# Mutating a nanobody against UPF0342 protein LCA_0622

One arginine on a target helix meets all three binding loops (CDRs) of the starting nanobody. It belongs to UPF0342 protein LCA_0622 from Latilactobacillus sakei subsp. sakei. All structures and binding effects here are computed, not measured.

Target sequence: MTVNIYDDANQMATNLQTLPQFLGLQNAFAALKKDDIAFTMFKKFQTQQMTLQQKQMQGEELTDDEIQEIQELAQKIGDIDAIKNLMEQERQLSQLMDELNQIISKPIADIYQG

Starting nanobody: QVQLVESGGALVQPGGSLRLSCAASGFIFGNTVDRWYRQAPGKEREWVAGIDSLRDRTSYEDSVEGRFTISRDDARNTVYLQMNSLKPEDTAVYYCTKIEYGLGGLGKNEYWGQGTQVTVSS

Predicted starting complex, target first:
Amino acid sequence: MTVNIYDDANQMATNLQTLPQFLGLQNAFAALKKDDIAFTMFKKFQTQQMTLQQKQMQGEELTDDEIQEIQELAQKIGDIDAIKNLMEQERQLSQLMDELNQIISKPIADIYQG
Amino acid sequence: QVQLVESGGALVQPGGSLRLSCAASGFIFGNTVDRWYRQAPGKEREWVAGIDSLRDRTSYEDSVEGRFTISRDDARNTVYLQMNSLKPEDTAVYYCTKIEYGLGGLGKNEYWGQGTQVTVSS
Repeated sequence: MTVNIYDDANQMATNLQTLPQFLGLQNAFAALKKDDIAFTMFKKFQTQQMTLQQKQMQGEELTDDEIQEIQELAQKIGDIDAIKNLMEQERQLSQLMDELNQIISKPIADIYQG
Repeated sequence: QVQLVESGGALVQPGGSLRLSCAASGFIFGNTVDRWYRQAPGKEREWVAGIDSLRDRTSYEDSVEGRFTISRDDARNTVYLQMNSLKPEDTAVYYCTKIEYGLGGLGKNEYWGQGTQVTVSS
């Protein structure tokens, strides 16, 4: 019987959607979207961060004023409960993904051990 | 682009105090987990203290709890380790680390400083 690794990957993606970490992130983002003020600030931060990242990728230095402006915005959104909850759920899911990657990678690492 | 620089390491007598600083250059979103590690000669690096910026949660290794305090100054992008009641066994190179999490995704970056020497000797 031939193993199809993509069937296993698709099944893992399906199972992932039932986990507390996935549902927690899903619920946190849905709650953020319903908070018009918080969601507007979230989008503003993402847009500003993307602009500055593009500037850095083009070899431009960020000014002290640009750094201070995005730091102040980051502090403001970081105090919003919906944003804090989103960040916490993202961290928990990120940890789960790291653990899954370690499981998948271990047989590969073992080749070099032996 | 982001660099961590530790400072404040010195030679002190037992019972003395030091404050270590870990200053970050460049932009940091502020969604971070910051940790101090230490490594004594001939020993493995060990975790000492941590602070989670999201909920201001701190944690400490058992042998330093009550003597060391981790804190942060968001305006200066600096994390501190206040070390009181120092003992010869605290002698080590102290390293700071920062895990910077994003917002709206699962990406993260990890940074390490080069270390600062703390020596506790009579």

Numbering is sequential along each chain, not an antibody scheme. That arginine, target R91, touches binder N31, T32, D52, L54 and Y101. Each variant mutates the parent sequence, the best nanobody so far.

## N31Y/V33I/L54D

Binder N31 and V33 (CDR1) and L54 (CDR2) sit around target R91, with N31 and L54 also touching M87. Predicted affinity decreases. The nanobody docks differently, with Y31 and I33 against target Q53 and D54 unengaged, so disrupting the R91 cluster is a plausible cause.

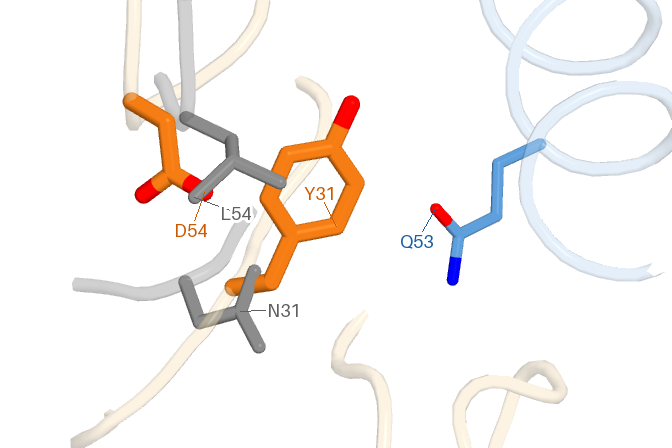
L54D and N31Y near target Q53, with the old binder overlaid on the new pose (old side chains gray, new orange, target blue). Dashes in these pictures mark polar contacts in a single prediction; the discussion ignores those that don't recur across predictions.

## D52Q/Y101K

Binder D52 (CDR2) forms a salt bridge with target R91, and Y101 (CDR3) rests against that arginine. The pair is expected to hurt badly. No reliable pose emerges, but removing a negative charge and adding a positive one beside an arginine is probably unfavorable.

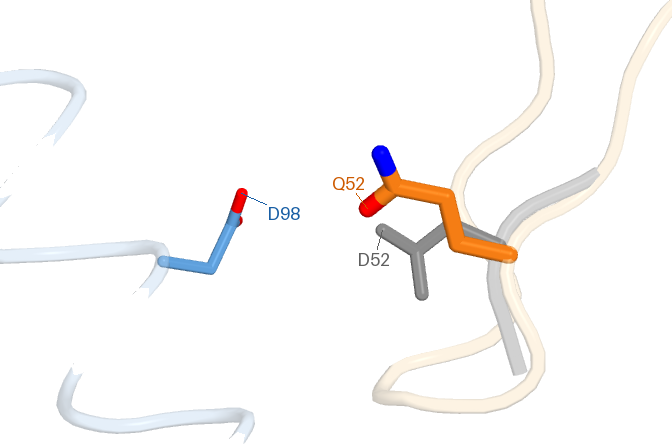
D52Q and target D98, with the old binder overlaid on the new pose.

## R55G/G105T/L106I

Binder R55 (CDR2) has no stable partner. In CDR3, the G105 backbone hydrogen-bonds to target E90, and L106 lies against E90 and L93. These mutations lower predicted affinity. I106 adds target S94, but the pose shifts and binder F29 trades F45, A74 and I77 for Q49 and L52, perhaps a poor exchange.

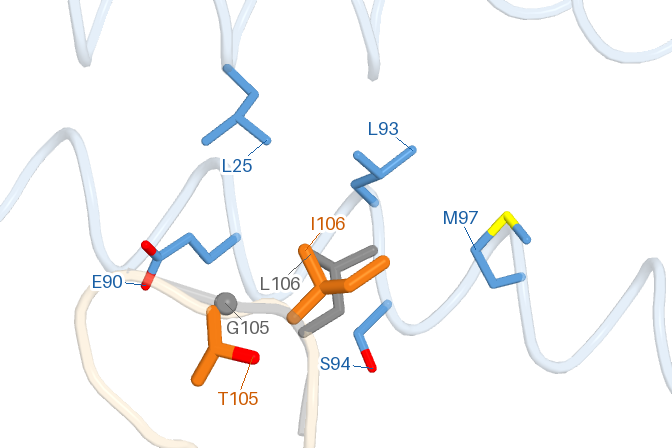
L106I and G105T beside target E90, L93 and S94.

## L106P

Proline replaces the binder leucine covering target E90 and L93. Predicted affinity falls sharply. There is no dependable pose to inspect, though proline's rigid backbone may distort CDR3.

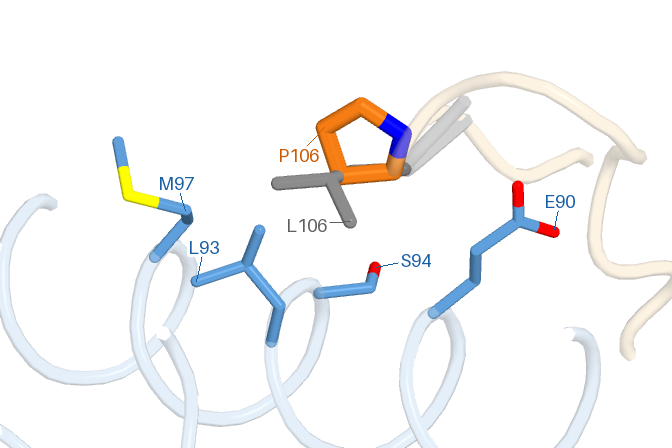
L106P near target E90, L93, S94 and M97.

## E100Q/G102L

In CDR3, E100 makes no lasting contact and G102 only grazes target M87 and E90. This variant is expected to help and becomes the parent sequence. L102 reaches target Q49 and Q53, while binder F27 gains Q56, L62 and I67. Leucine plausibly fills empty space, although Q100, still unengaged, could contribute by removing a charge.

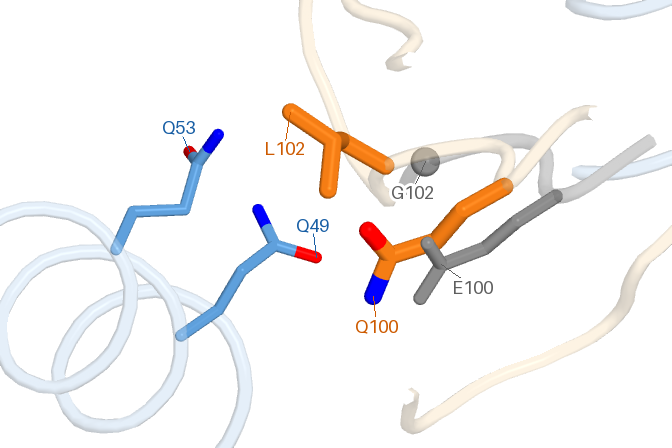
G102L and E100Q with target Q49 and Q53.

## L54G/R55G/L102G

Binder L54 touches target M87 and R91, R55 now pairs with E88, and L102 contacts Q49 and Q53. With three glycines, predicted affinity decreases steeply. The pose changes, and of the three only G102 holds on, through a backbone bond to Q49. Lost packing and looser loops may both matter.

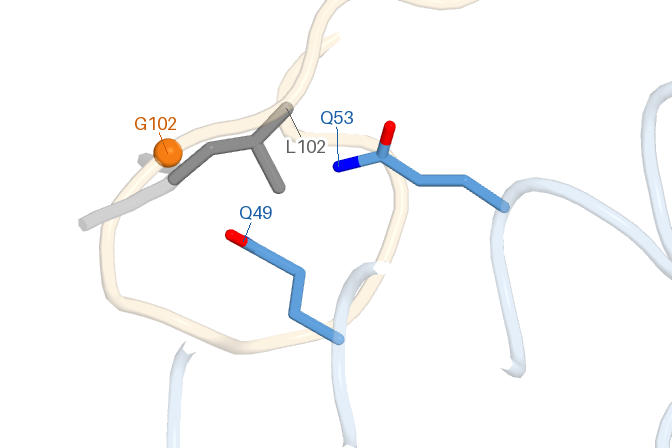
L102G beside target Q49 and Q53.

## R55K/L103R

Binder R55 pairs with target E88, while L103 (CDR3) nestles among F42, F45, I83 and M87. The change is expected to hurt. In a shifted pose, K55 pairs with target D79 and R103 with E90. These salt bridges apparently cannot repay the lost hydrophobic packing.

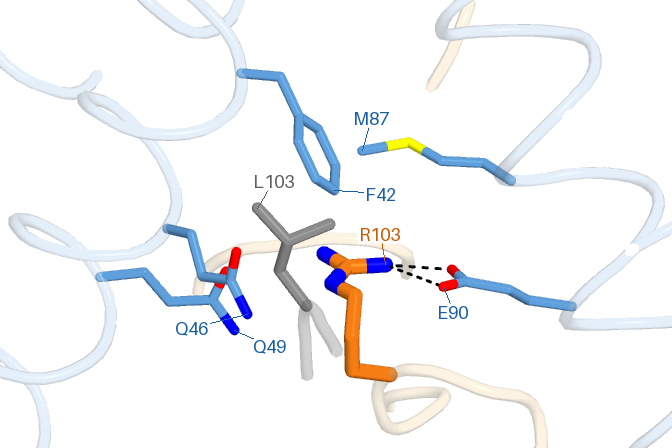
L103R near target F42, M87 and E90, with the old binder overlaid on the new pose.

## R55G/L106I

This variant alters binder R55, the partner of target E88, and L106, which covers E90 and L93. A large decrease in predicted affinity follows. The nanobody reorients, leaving G55 free and I106 against target A74 and M87. Neither mutation can be blamed alone.

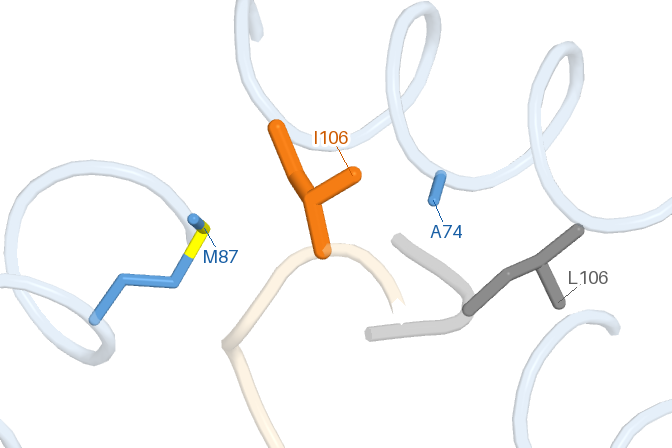
L106I with target A74 and M87, the old binder overlaid on the new pose.

## L54G/Y101Q

Binder L54 and Y101 both flank target R91. Predicted affinity goes down. Q101 still touches R91 and bonds to the M87 backbone, but G54 loses contact and binder D52 loses its salt bridge. The larger side chains may help position the arginine.

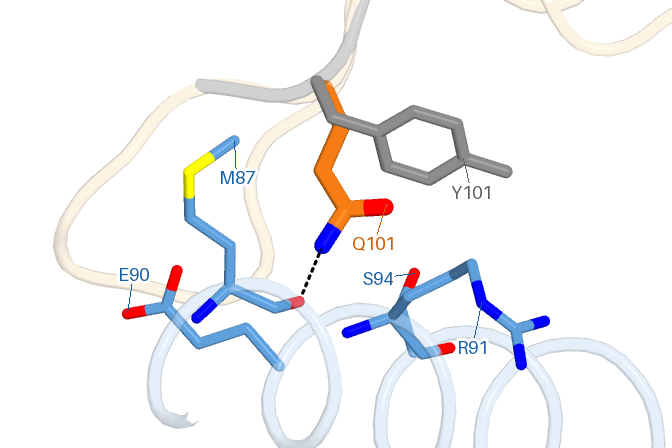
Y101Q among target M87, E90, R91 and S94.

## D52Y

Tyrosine replaces the binder aspartate paired with target R91. Predicted affinity is essentially unchanged, and the parent sequence stays. Y52 lies against R91 and hydrogen-bonds to it and E88, which may offset the salt bridges lost at binder positions 52 and 55.

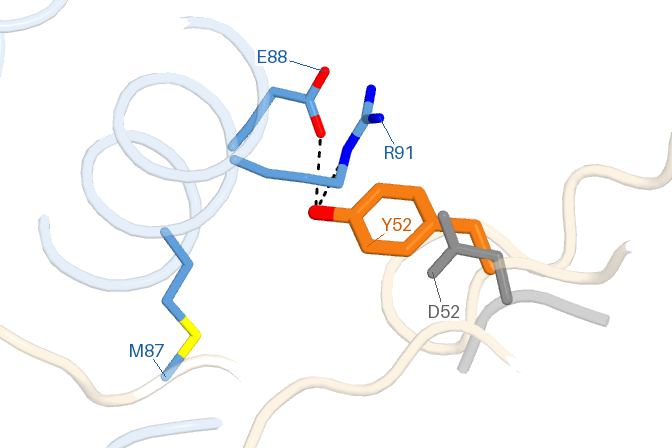
D52Y beside target M87, E88 and R91.

## F27M/R55S

Binder F27 (CDR1) contacts target Q56, L62, I67, I70 and Q71, and R55 pairs with E88. Predicted affinity holds about level, so neither mutation is kept. M27 merely brushes Q71 and S55 has no partner. New contacts from binder Q1 to target G59, E60 and E61 might compensate.

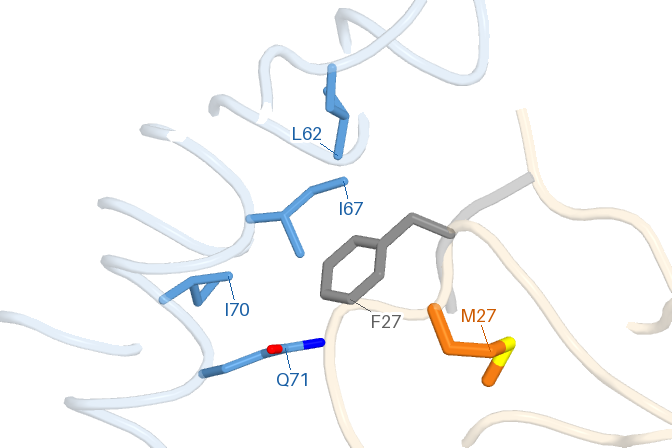
F27M near target L62, I67, I70 and Q71.

## F29Y/G105T/L106I

Binder F29 (CDR1) rests on target F45, Q49 and I70, G105 skims E90, and L106 covers E90 and L93. Predicted affinity increases, and all three mutations carry forward. Y29 adds target L52, the T105 backbone bonds to E90, and I106 gains M97 and a backbone bond to S94. The two β-branched residues may steady CDR3 along the helix. Yet they fared worse alongside R55G in the starting sequence, so context seems to matter.

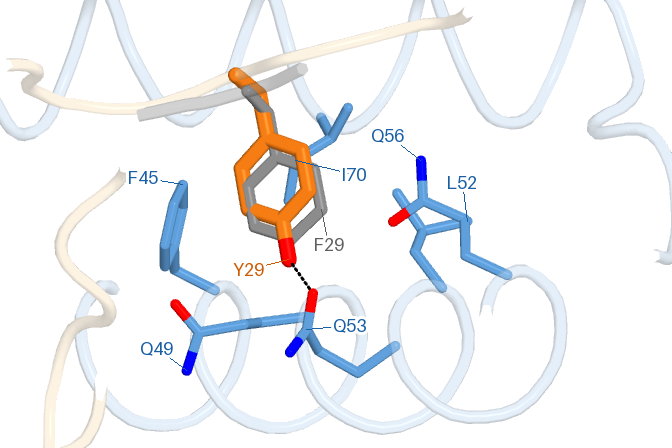
F29Y among target F45, Q49, L52 and I70.

## F27V

Binder F27 spans target L62, I67, I70 and Q71, its backbone bonded to Q56. Valine is expected to help slightly and joins the parent sequence. It retains L62 and I67, while binder I28 gains a backbone bond to Q71. A smaller side chain may let CDR1 settle differently.

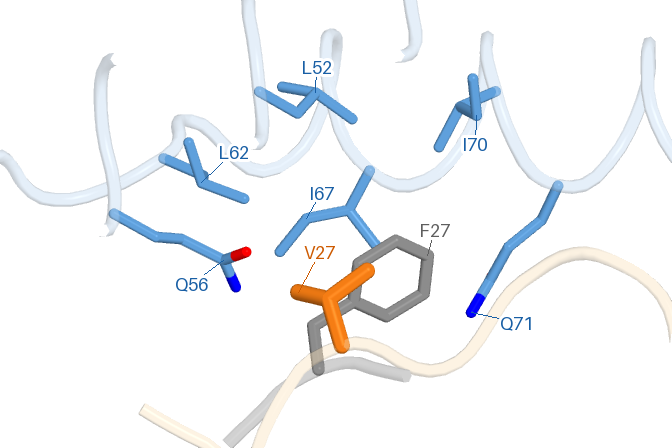
F27V near target Q56, L62, I67 and Q71.

## L54E/K108Q

Binder L54 lies across target M87, E88 and R91, while K108 (CDR3) bonds to S94 and pairs with D98. Predicted affinity drops greatly. E54 makes only glancing contacts, and Q108 keeps S94 but loses the salt bridge. That loss, or an acid placed near E88, could be responsible.

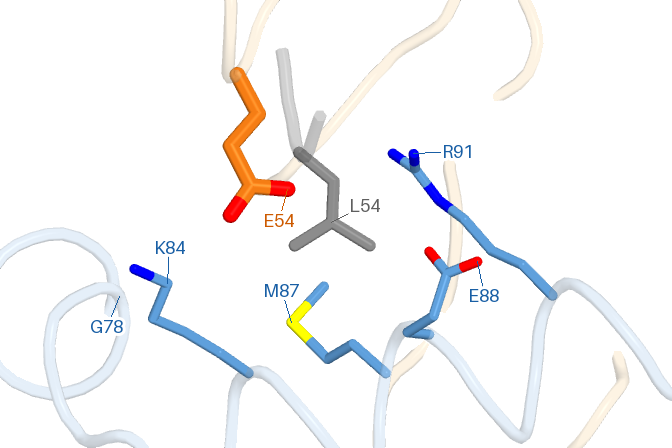
L54E near target K84, M87, E88 and R91.

## R55L

Binder R55 pairs with target E88, though it also sits near the like charge of R91. Leucine is expected to hurt. It finds no stable contact, and binder I28 and K108 each lose a hydrogen bond. The missing salt bridge is at most a partial explanation, since F27M/R55S loses it without a net cost.

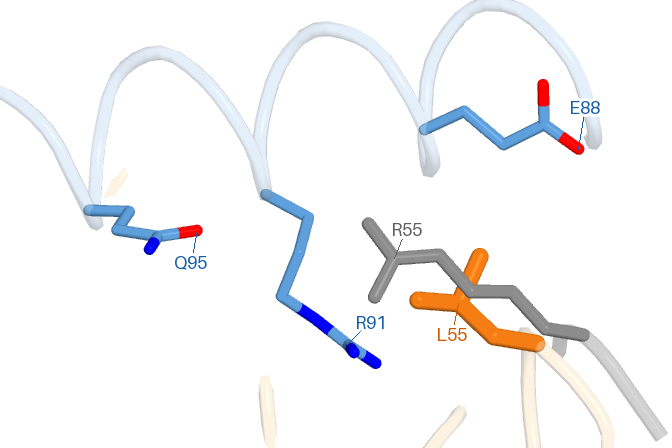
R55L beside target E88, R91 and Q95.

## The resulting nanobody

The best design carries F27V/F29Y/E100Q/G102L/G105T/L106I. Its predicted affinity is far above that of the start, and its interface is modelled with confidence.

Final sequence: QVQLVESGGALVQPGGSLRLSCAASGVIYGNTVDRWYRQAPGKEREWVAGIDSLRDRTSYEDSVEGRFTISRDDARNTVYLQMNSLKPEDTAVYYCTKIQYLLGTIGKNEYWGQGTQVTVSS

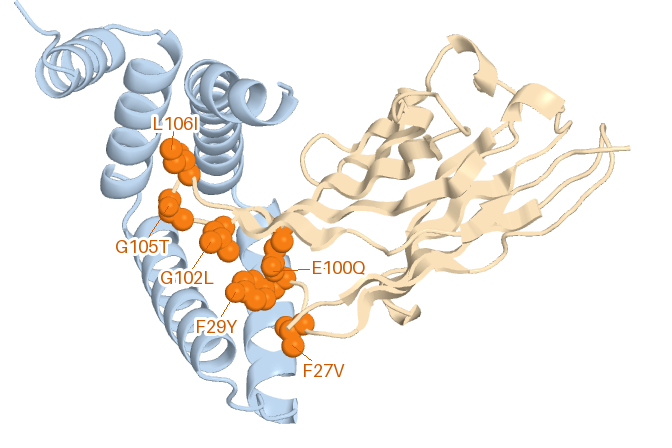
The final complex, with the target pale blue, the binder pale orange and mutated side chains as orange spheres.

## What this target wants

The predictions favor hydrophobic CDR3 side chains laid along the target helices: L102 at target Q49, L103 among F42, F45, I83, L86 and M87, and I106 at L93 and M97, with backbone bonds to E90 and S94. In CDR1, a small hydrophobic residue suffices at position 27, while an aromatic at 29 covers target F45 and I70.

Target R91 is best surrounded by binder N31, L54, Y101 and a hydrogen-bonding partner at 52, either aspartate or tyrosine. Binder R55 and K108 supply positive charges for target E88 and D98.

The predictions disfavor proline at binder position 106 and leucine at 55. On evidence from combined mutations only, they also discourage charge at 54, 101 or 103, glycine at 54 or 55, and removing the charge at 108.